Biochemist: Which surface of the target, a putative lyase from Betaproteobacteria, does this minibinder cover?

The target sequence is MKSTIIRHHHTALICSDYTVSKKFYTEILGFTVLAEHYRAERLSYKLDLGIGQDYVLELFSFPNPPPRVSYPAEACGLRHIAFVVENPAAWREQLLQQNVVCEDLRVDEFTGKTFFFIRDPDDLPIEFYEV

The starting binder is QSEAAIRRSIDRIFRRLRKLGLLSPEDVRKFENARAKYDPDSFAFFLYMMARRLQRELPEGDEDAEIVREALRELRELIRELEEQQ

Predicted complex (target, then binder):
Amino acid sequence: MKSTIIRHHHTALICSDYTVSKKFYTEILGFTVLAEHYRAERLSYKLDLGIGQDYVLELFSFPNPPPRVSYPAEACGLRHIAFVVENPAAWREQLLQQNVVCEDLRVDEFTGKTFFFIRDPDDLPIEFYEV
Amino acid sequence: QSEAAIRRSIDRIFRRLRKLGLLSPEDVRKFENARAKYDPDSFAFFLYMMARRLQRELPEGDEDAEIVREALRELRELIRELEEQQ
């Protein structure tokens, strides 16, 4: 019997300030807390975040993590993460009201769909793309 | 200690940031609306996000940037203390 990849499960992130990042992802971006653990032997929090009940992000805190190499320096590895939203223009306005720095709304020339970027508290680029 | 004292601390930090001349009339209006809308820790986080935006707009080494960094440090500590009381 063969086995194959079925779907994406989650992406793990490291944050420099757990309290700030937890508020950013839950209160501004609206992710649901599925589980939260403190791991004393690693001096770290582990936060499991979902869209509704669908697990999508794992947030780790660690003591004094080195900062990421910020885009556009183009370091190898994960460049950004992306999520689907119903209406990027409306979502962008909501984020602006909460003092999130939002890049300009753009149109994908190949699909005709709109999208834009923000940065998380550690400068991770996050894309919001039209459903 | 009291919710009123916490809110006065947030207002004091806002006035310090406003003296930099970097906040628009729209920014002031958004802050006033947030004061009325949010509980203390969410209100502090609202101002934290506003200060983060200002930080991104300032060049490295600018003396206003140091004032913004100190405001961010104060707000992070306040938010952390409020969350720990839960």

Structural biologist: A partly hydrophobic helical patch around the target's Val20, Lys23, Phe24 and Ile28, and a neighbouring stretch from Gln97 to Val101. The binder's third helix lies across both, flanked by its second and fourth. However plausible, all these structures and binding effects are computed, not measured.

Biochemist: Each round mutates the best binder so far, the reference. What is expected from phenylalanine 45 to tryptophan, arginine 53 to asparagine and arginine 80 to methionine?

Structural biologist: Probably much weaker binding. Trp45 covers the same target patch, but the binder's Met49 loses the target's Phe24, perhaps through crowding. Asn53 still hydrogen-bonds to the target's Asn99, and position 80 stays marginal. No single mutation can be blamed.

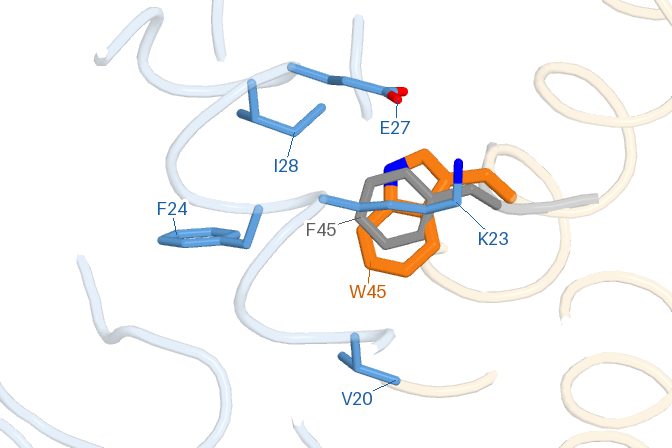
Phenylalanine 45 to tryptophan near Lys23, Phe24 and Ile28, with the old side chain gray, the new orange and target residues blue. These views use one predicted model apiece and draw its polar contacts as dashes; only those that persist from model to model count as bonds in the text.

Biochemist: Do aspartate 39 to proline and glutamate 83 to aspartate impair binding?

Structural biologist: No, predicted binding improves, and this becomes the reference. The shorter Asp83 trades a salt bridge with the target's Lys23 for contact with Thr19, while the binder's Asp41 settles against that lysine. Pro39 makes no lasting contact but might stiffen its loop.

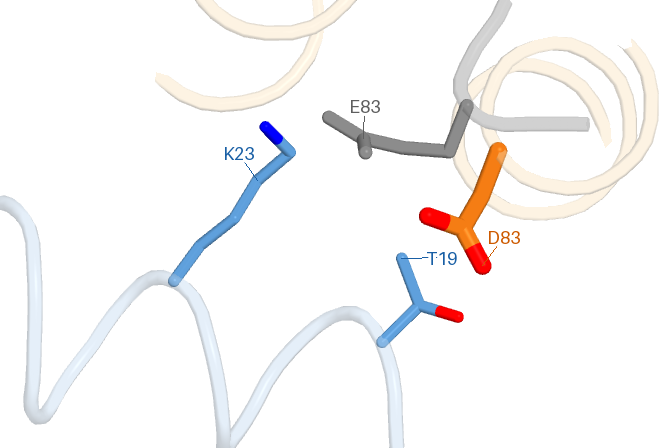
Glutamate 83 to aspartate, with the target's Thr19 and Lys23.

Biochemist: Which way would isoleucine 79 to leucine move binding?

Structural biologist: Upward, by prediction, so it is kept. Leu79 stays against the target's Lys23 but leaves Thr19. The contacts don't explain the gain, though leucine generally suits helices better.

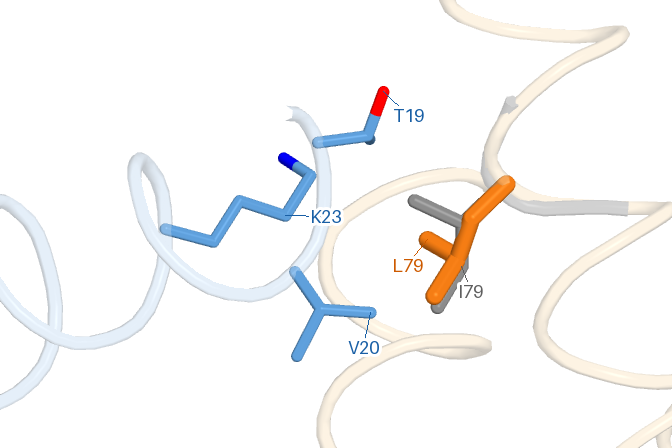
Isoleucine 79 to leucine, beside the target's Thr19, Val20 and Lys23.

Biochemist: Any benefit from lysine 30 to arginine, tyrosine 38 to lysine and glutamate 77 to arginine?

Structural biologist: No predicted benefit or harm, so the reference stands. Arg30 rests on the target's Gln97 as lysine did, and the other positions make no stable contact.

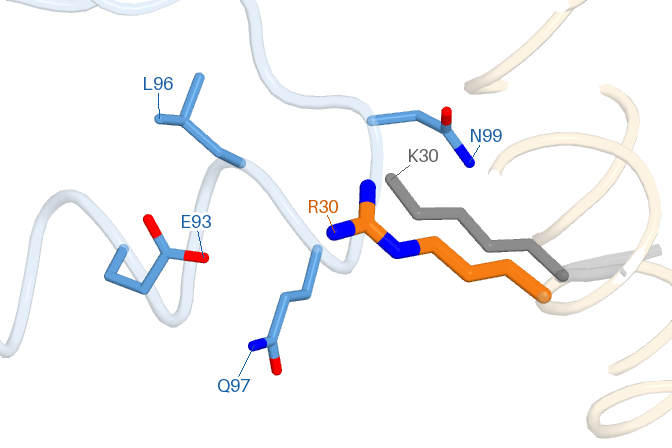
Lysine 30 to arginine, near the target's Gln97 and Asn99.

Biochemist: Where does tyrosine 48 to leucine with leucine 79 to glutamine land?

Structural biologist: Far below the reference, as modelled. Leu48 still meets the target's Val20, and Gln79 its Lys23, but an aromatic ring and a hydrophobic side chain are gone. Either loss could matter.

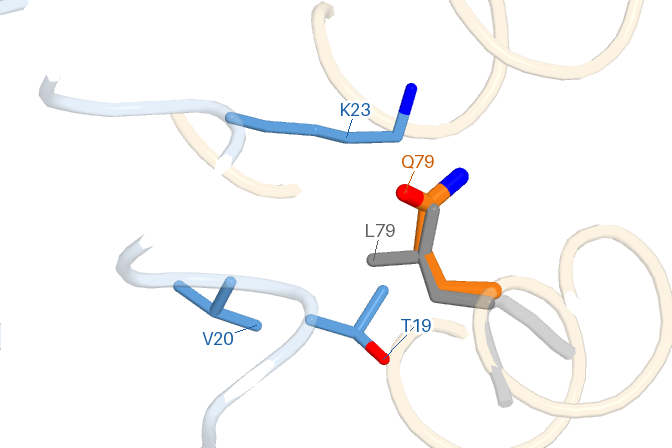
Leucine 79 to glutamine, beside the target's Val20 and Lys23.

Biochemist: What should we expect from aspartate 27 to isoleucine, phenylalanine 46 to alanine and arginine 80 to glutamine?

Structural biologist: Probably greatly diminished binding, with no reliable placement of the binder. In the reference, Arg80 forms a salt bridge with the target's Asp17, which neutral glutamine cannot. The other two only graze the target, though Phe46 might support the binder's fold.

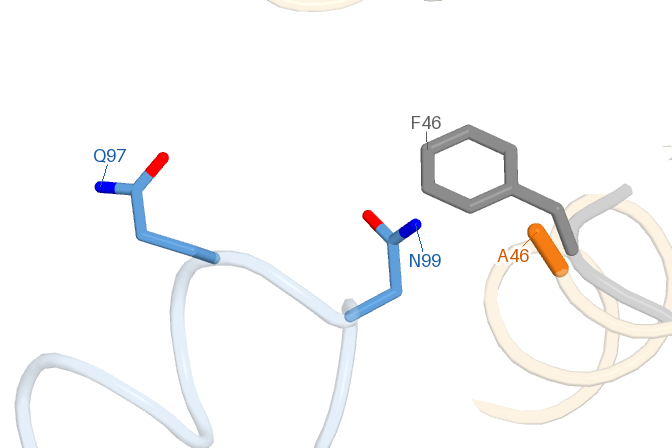
Phenylalanine 46 to alanine, overlaid on the earlier pose near the target's Gln97 and Asn99.

Biochemist: Does arginine 56 to phenylalanine hurt?

Structural biologist: No, predicted binding is intact, and the reference stays. The ring keeps contact with the target's Val101 and removes a positive charge beside Arg119, but lost contacts, including that with Arg119, may offset the relief.

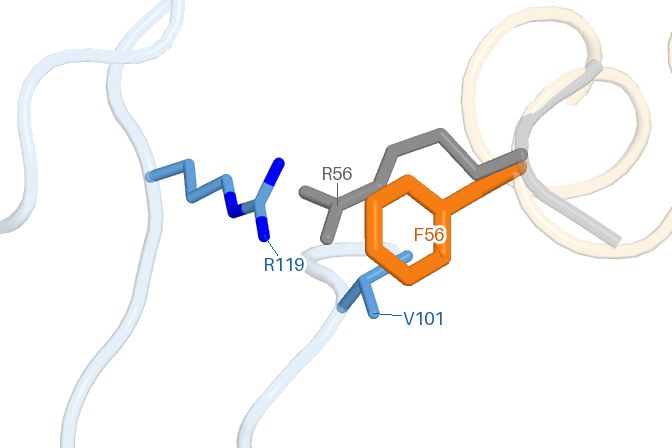
Arginine 56 to phenylalanine, with the target's Val101 and Arg119.

Biochemist: In what direction would glutamate 26 to tyrosine and tyrosine 48 to methionine take binding?

Structural biologist: Sharply downward in the prediction. Tyr26 merely brushes the target. Met48 still touches the target's Val20, but the binder's Arg52 loses its hydrogen bond to the Asp120 backbone, and Asp83 leaves the target's Thr19.

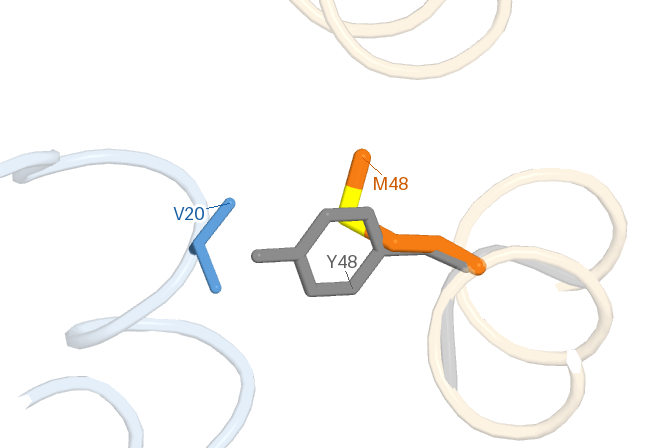
Tyrosine 48 to methionine, against the target's Val20.

Biochemist: Anything gained from isoleucine 10 to valine?

Structural biologist: Nothing gained or lost computationally, so it isn't kept. Neither side chain engages the target from the binder's first helix.

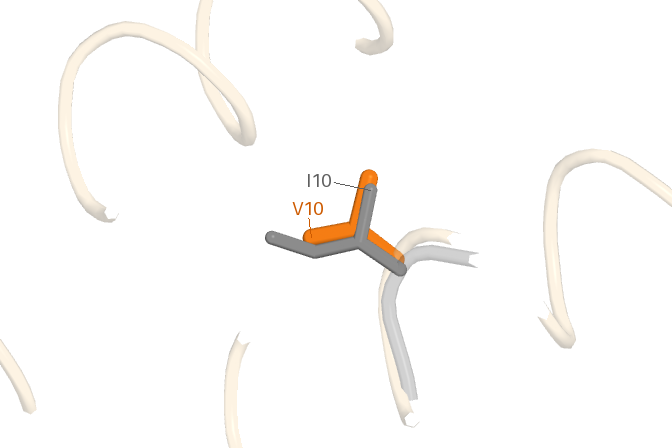
Isoleucine 10 to valine, with no target residue close enough to draw.

Biochemist: How does tyrosine 48 to valine with arginine 80 to asparagine compare with the reference?

Structural biologist: It is predicted to fall far below. Val48 offers the target's Val20 less surface. Asn80 swaps the Asp17 salt bridge for a hydrogen bond to the target's Thr19, although the binder's Arp76 position, an arginine, now pairs with Asp17.

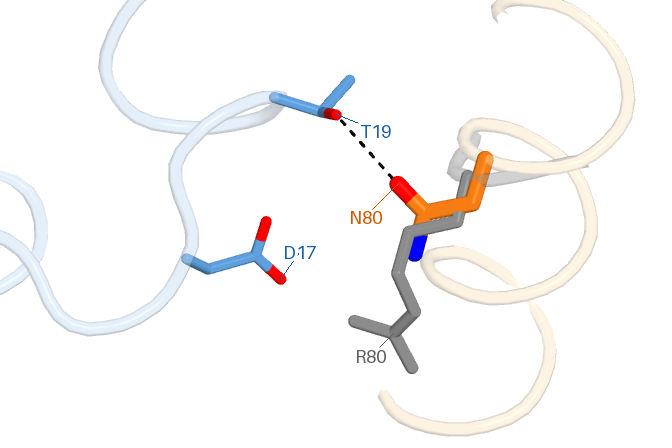
Arginine 80 to asparagine, with the target's Asp17 and Thr19.

Biochemist: What is the likely outcome of arginine 52 to valine and leucine 79 to glutamate?

Structural biologist: Probably much poorer binding, despite a new salt bridge from Glu79 to the target's Lys23. Val52 cannot reach the target's Asp120 backbone or Pro121, and the binder's Asp41 stops nestling against Lys23.

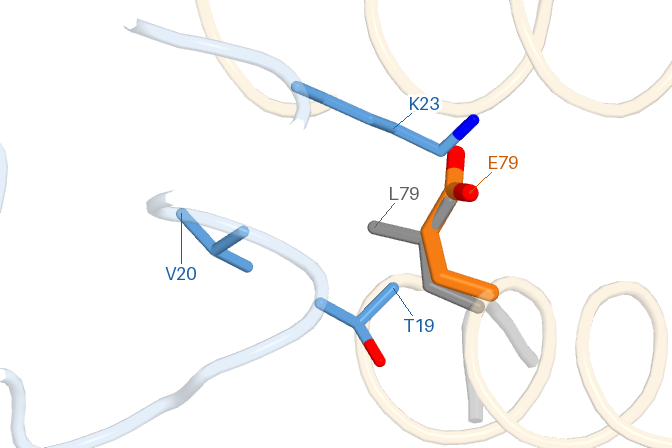
Leucine 79 to glutamate, beside the target's Thr19 and Lys23.

Biochemist: Does tyrosine 48 to methionine alone impair binding?

Structural biologist: Yes, predicted binding drops. Contact with the target's Val20 survives, but the binder's Arg52 and Asp83 again lose their holds. I infer that the rigid ring helps seat the binder.

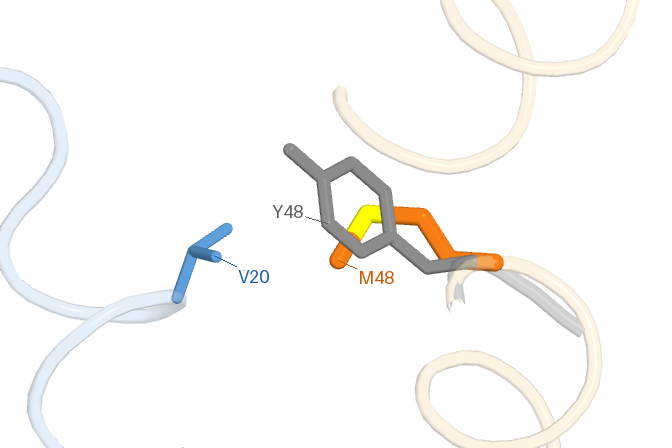
Tyrosine 48 to methionine, next to the target's Val20.

Biochemist: Which way do phenylalanine 46 to leucine, arginine 56 to phenylalanine and arginine 69 to glutamate move things?

Structural biologist: Upward in predicted binding, giving a new reference. Phe56 lies against the target's Val101 and Arg119 without charge repulsion. Leu46 only skims the target, and Glu69 has no lasting contact. Phe56 alone was neutral, so the credit belongs to the combination.

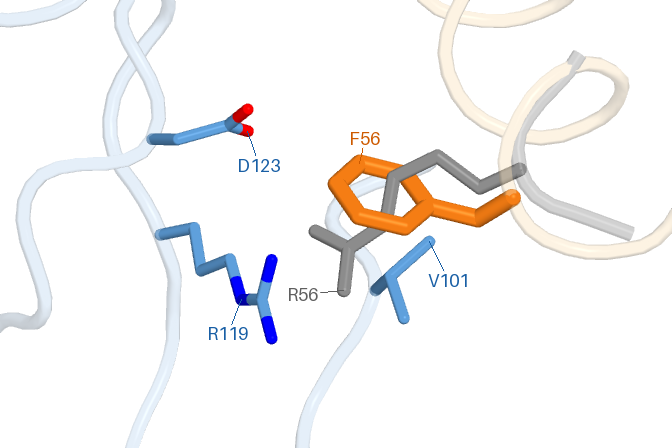
Arginine 56 to phenylalanine, near the target's Val101, Arg119 and Asp123.

Biochemist: Any benefit from aspartate 27 to glutamine and aspartate 41 to serine?

Structural biologist: None; they are a large predicted liability. Short, neutral Ser41 gives up the salt bridge to the target's Lys23, a plausible cause. Gln27 also loses a faint contact with the target's Asn99, as the binder's Arg53 loses its hydrogen bond there.

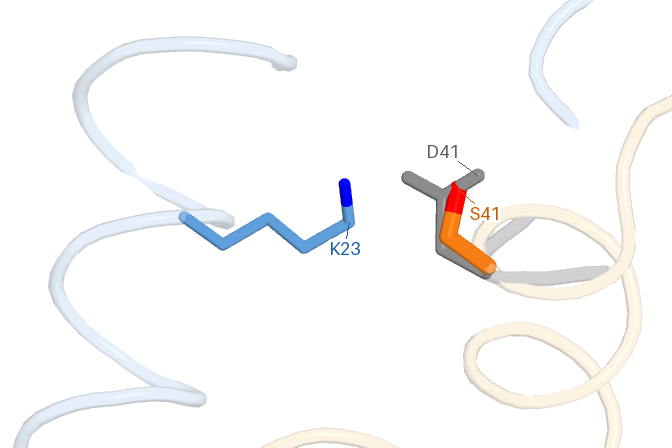
Aspartate 41 to serine by the target's Lys23, with the old binder overlaid on the new pose.

Biochemist: Where do lysine 30 to glycine, leucine 46 to glutamine and arginine 52 to isoleucine leave us?

Structural biologist: Far below the reference, by prediction. Ile52 forfeits arginine's hydrogen bonds to the target's Asp120 and Pro121 backbone and its salt bridge with Asp123. Gly30 loses a bond to the target's Gln97 backbone and may loosen its helix, while Gln46 remains peripheral.

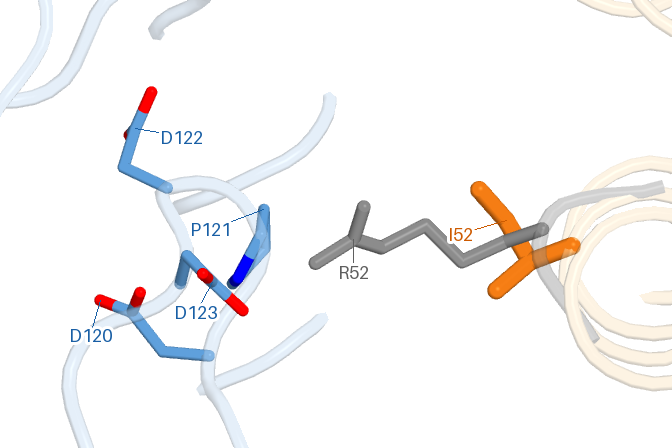
Arginine 52 to isoleucine, facing the target's Asp120 to Asp123.

Biochemist: What is expected from aspartate 27 to asparagine and arginine 80 to glutamate?

Structural biologist: Probably far weaker binding, and no trustworthy pose emerges. Glu80 would put a negative charge near the target's Asp17, although Asn27, replacing a marginal contact, may contribute.

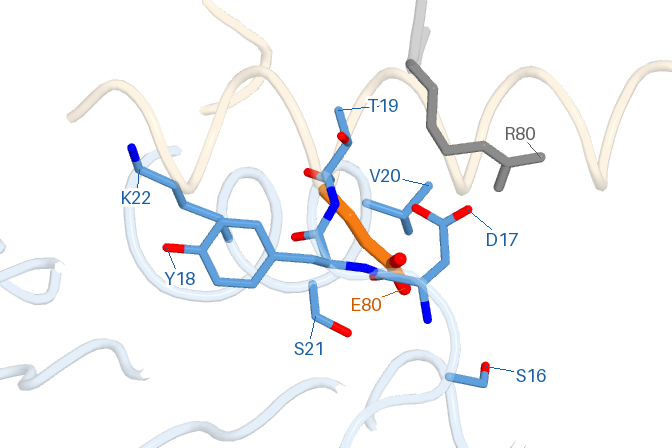
Arginine 80 to glutamate, overlaid on the earlier pose near the target's Asp17 and Thr19.

Biochemist: Do leucine 46 to alanine and arginine 80 to asparagine impair binding?

Structural biologist: Yes, severely in the prediction, which again cannot place the binder with confidence. Asn80 removes the charge facing the target's Asp17, and Ala46 may leave a gap within the binder.

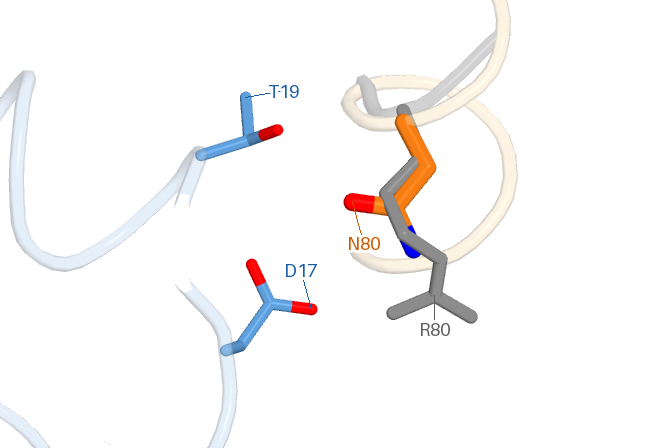
Arginine 80 to asparagine, overlaid on the earlier pose by the target's Asp17 and Thr19.

Biochemist: In what direction, if any, does arginine 80 to lysine move binding?

Structural biologist: Predicted binding stays put, as does the reference. Lys80 loses the bridge to the target's Asp17 and just brushes Thr19. That bridge seems dispensable, so a nearby positive charge may suffice.

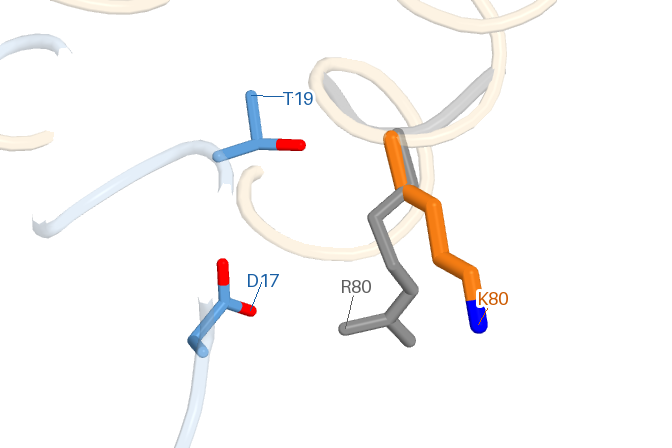
Arginine 80 to lysine, with the target's Asp17 and Thr19.

Biochemist: Any advantage in phenylalanine 43 to tryptophan, arginine 52 to lysine and aspartate 64 to glycine?

Structural biologist: No predicted advantage or penalty, so none is kept. Positions 43 and 64 don't engage the target. Lys52 loses arginine's bonds and only grazes the target's Pro121, but retaining charge near that acidic loop may be enough.

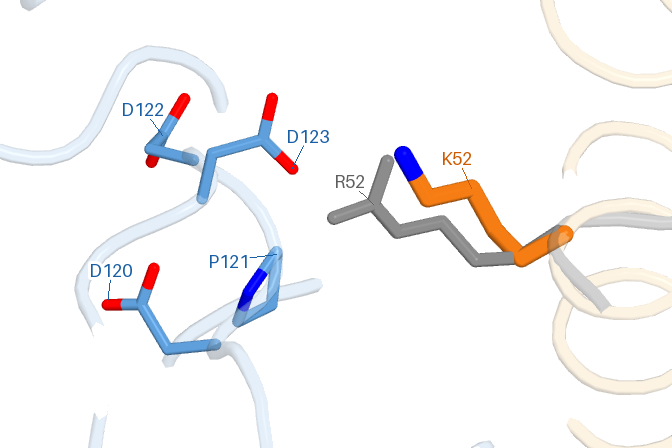
Arginine 52 to lysine, facing the target's Asp120 to Asp123.

Biochemist: Which design is best overall?

Structural biologist: The one carrying Pro39, Leu46, Phe56, Glu69, Leu79 and Asp83. It is predicted to bind far better than the start, with a confidently modelled interface.

Its sequence is QSEAAIRRSIDRIFRRLRKLGLLSPEDVRKFENARAKYPPDSFAFLLYMMARRLQFELPEGDEDAEIVEEALRELRELLRELDEQQ

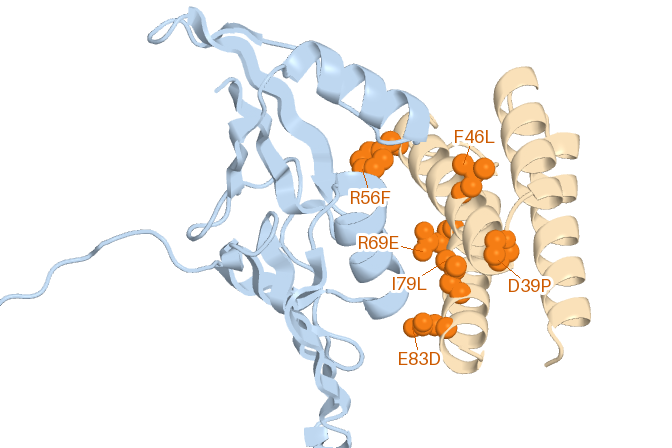
The final complex, with the target pale blue, the binder pale orange and side chains changed from the start as orange spheres.

Biochemist: So what does this target want from a binder?

Structural biologist: The predictions favor a hydrophobic centre, with the binder's Phe45 and Met49 over the target's Phe24, Tyr48 on Val20, and Leu79 along Lys23. Phe56 fits against the target's Val101, at least with its accompanying mutations.

Around that centre they favor complementary charges: the binder's Asp41 at the target's Lys23, and arginine or lysine at 52 and 80, facing the target's Asp123 loop and Asp17. The binder's Lys30, Arg53 and Asp83 add hydrogen bonds to the target's Gln97, Asn99 and Thr19.

They argue against removing the ring at 48. More tentatively, since these mutations came in groups, avoid polar residues at 79, alanine at 46, and losing the charge at 27, 41, 52 or 80.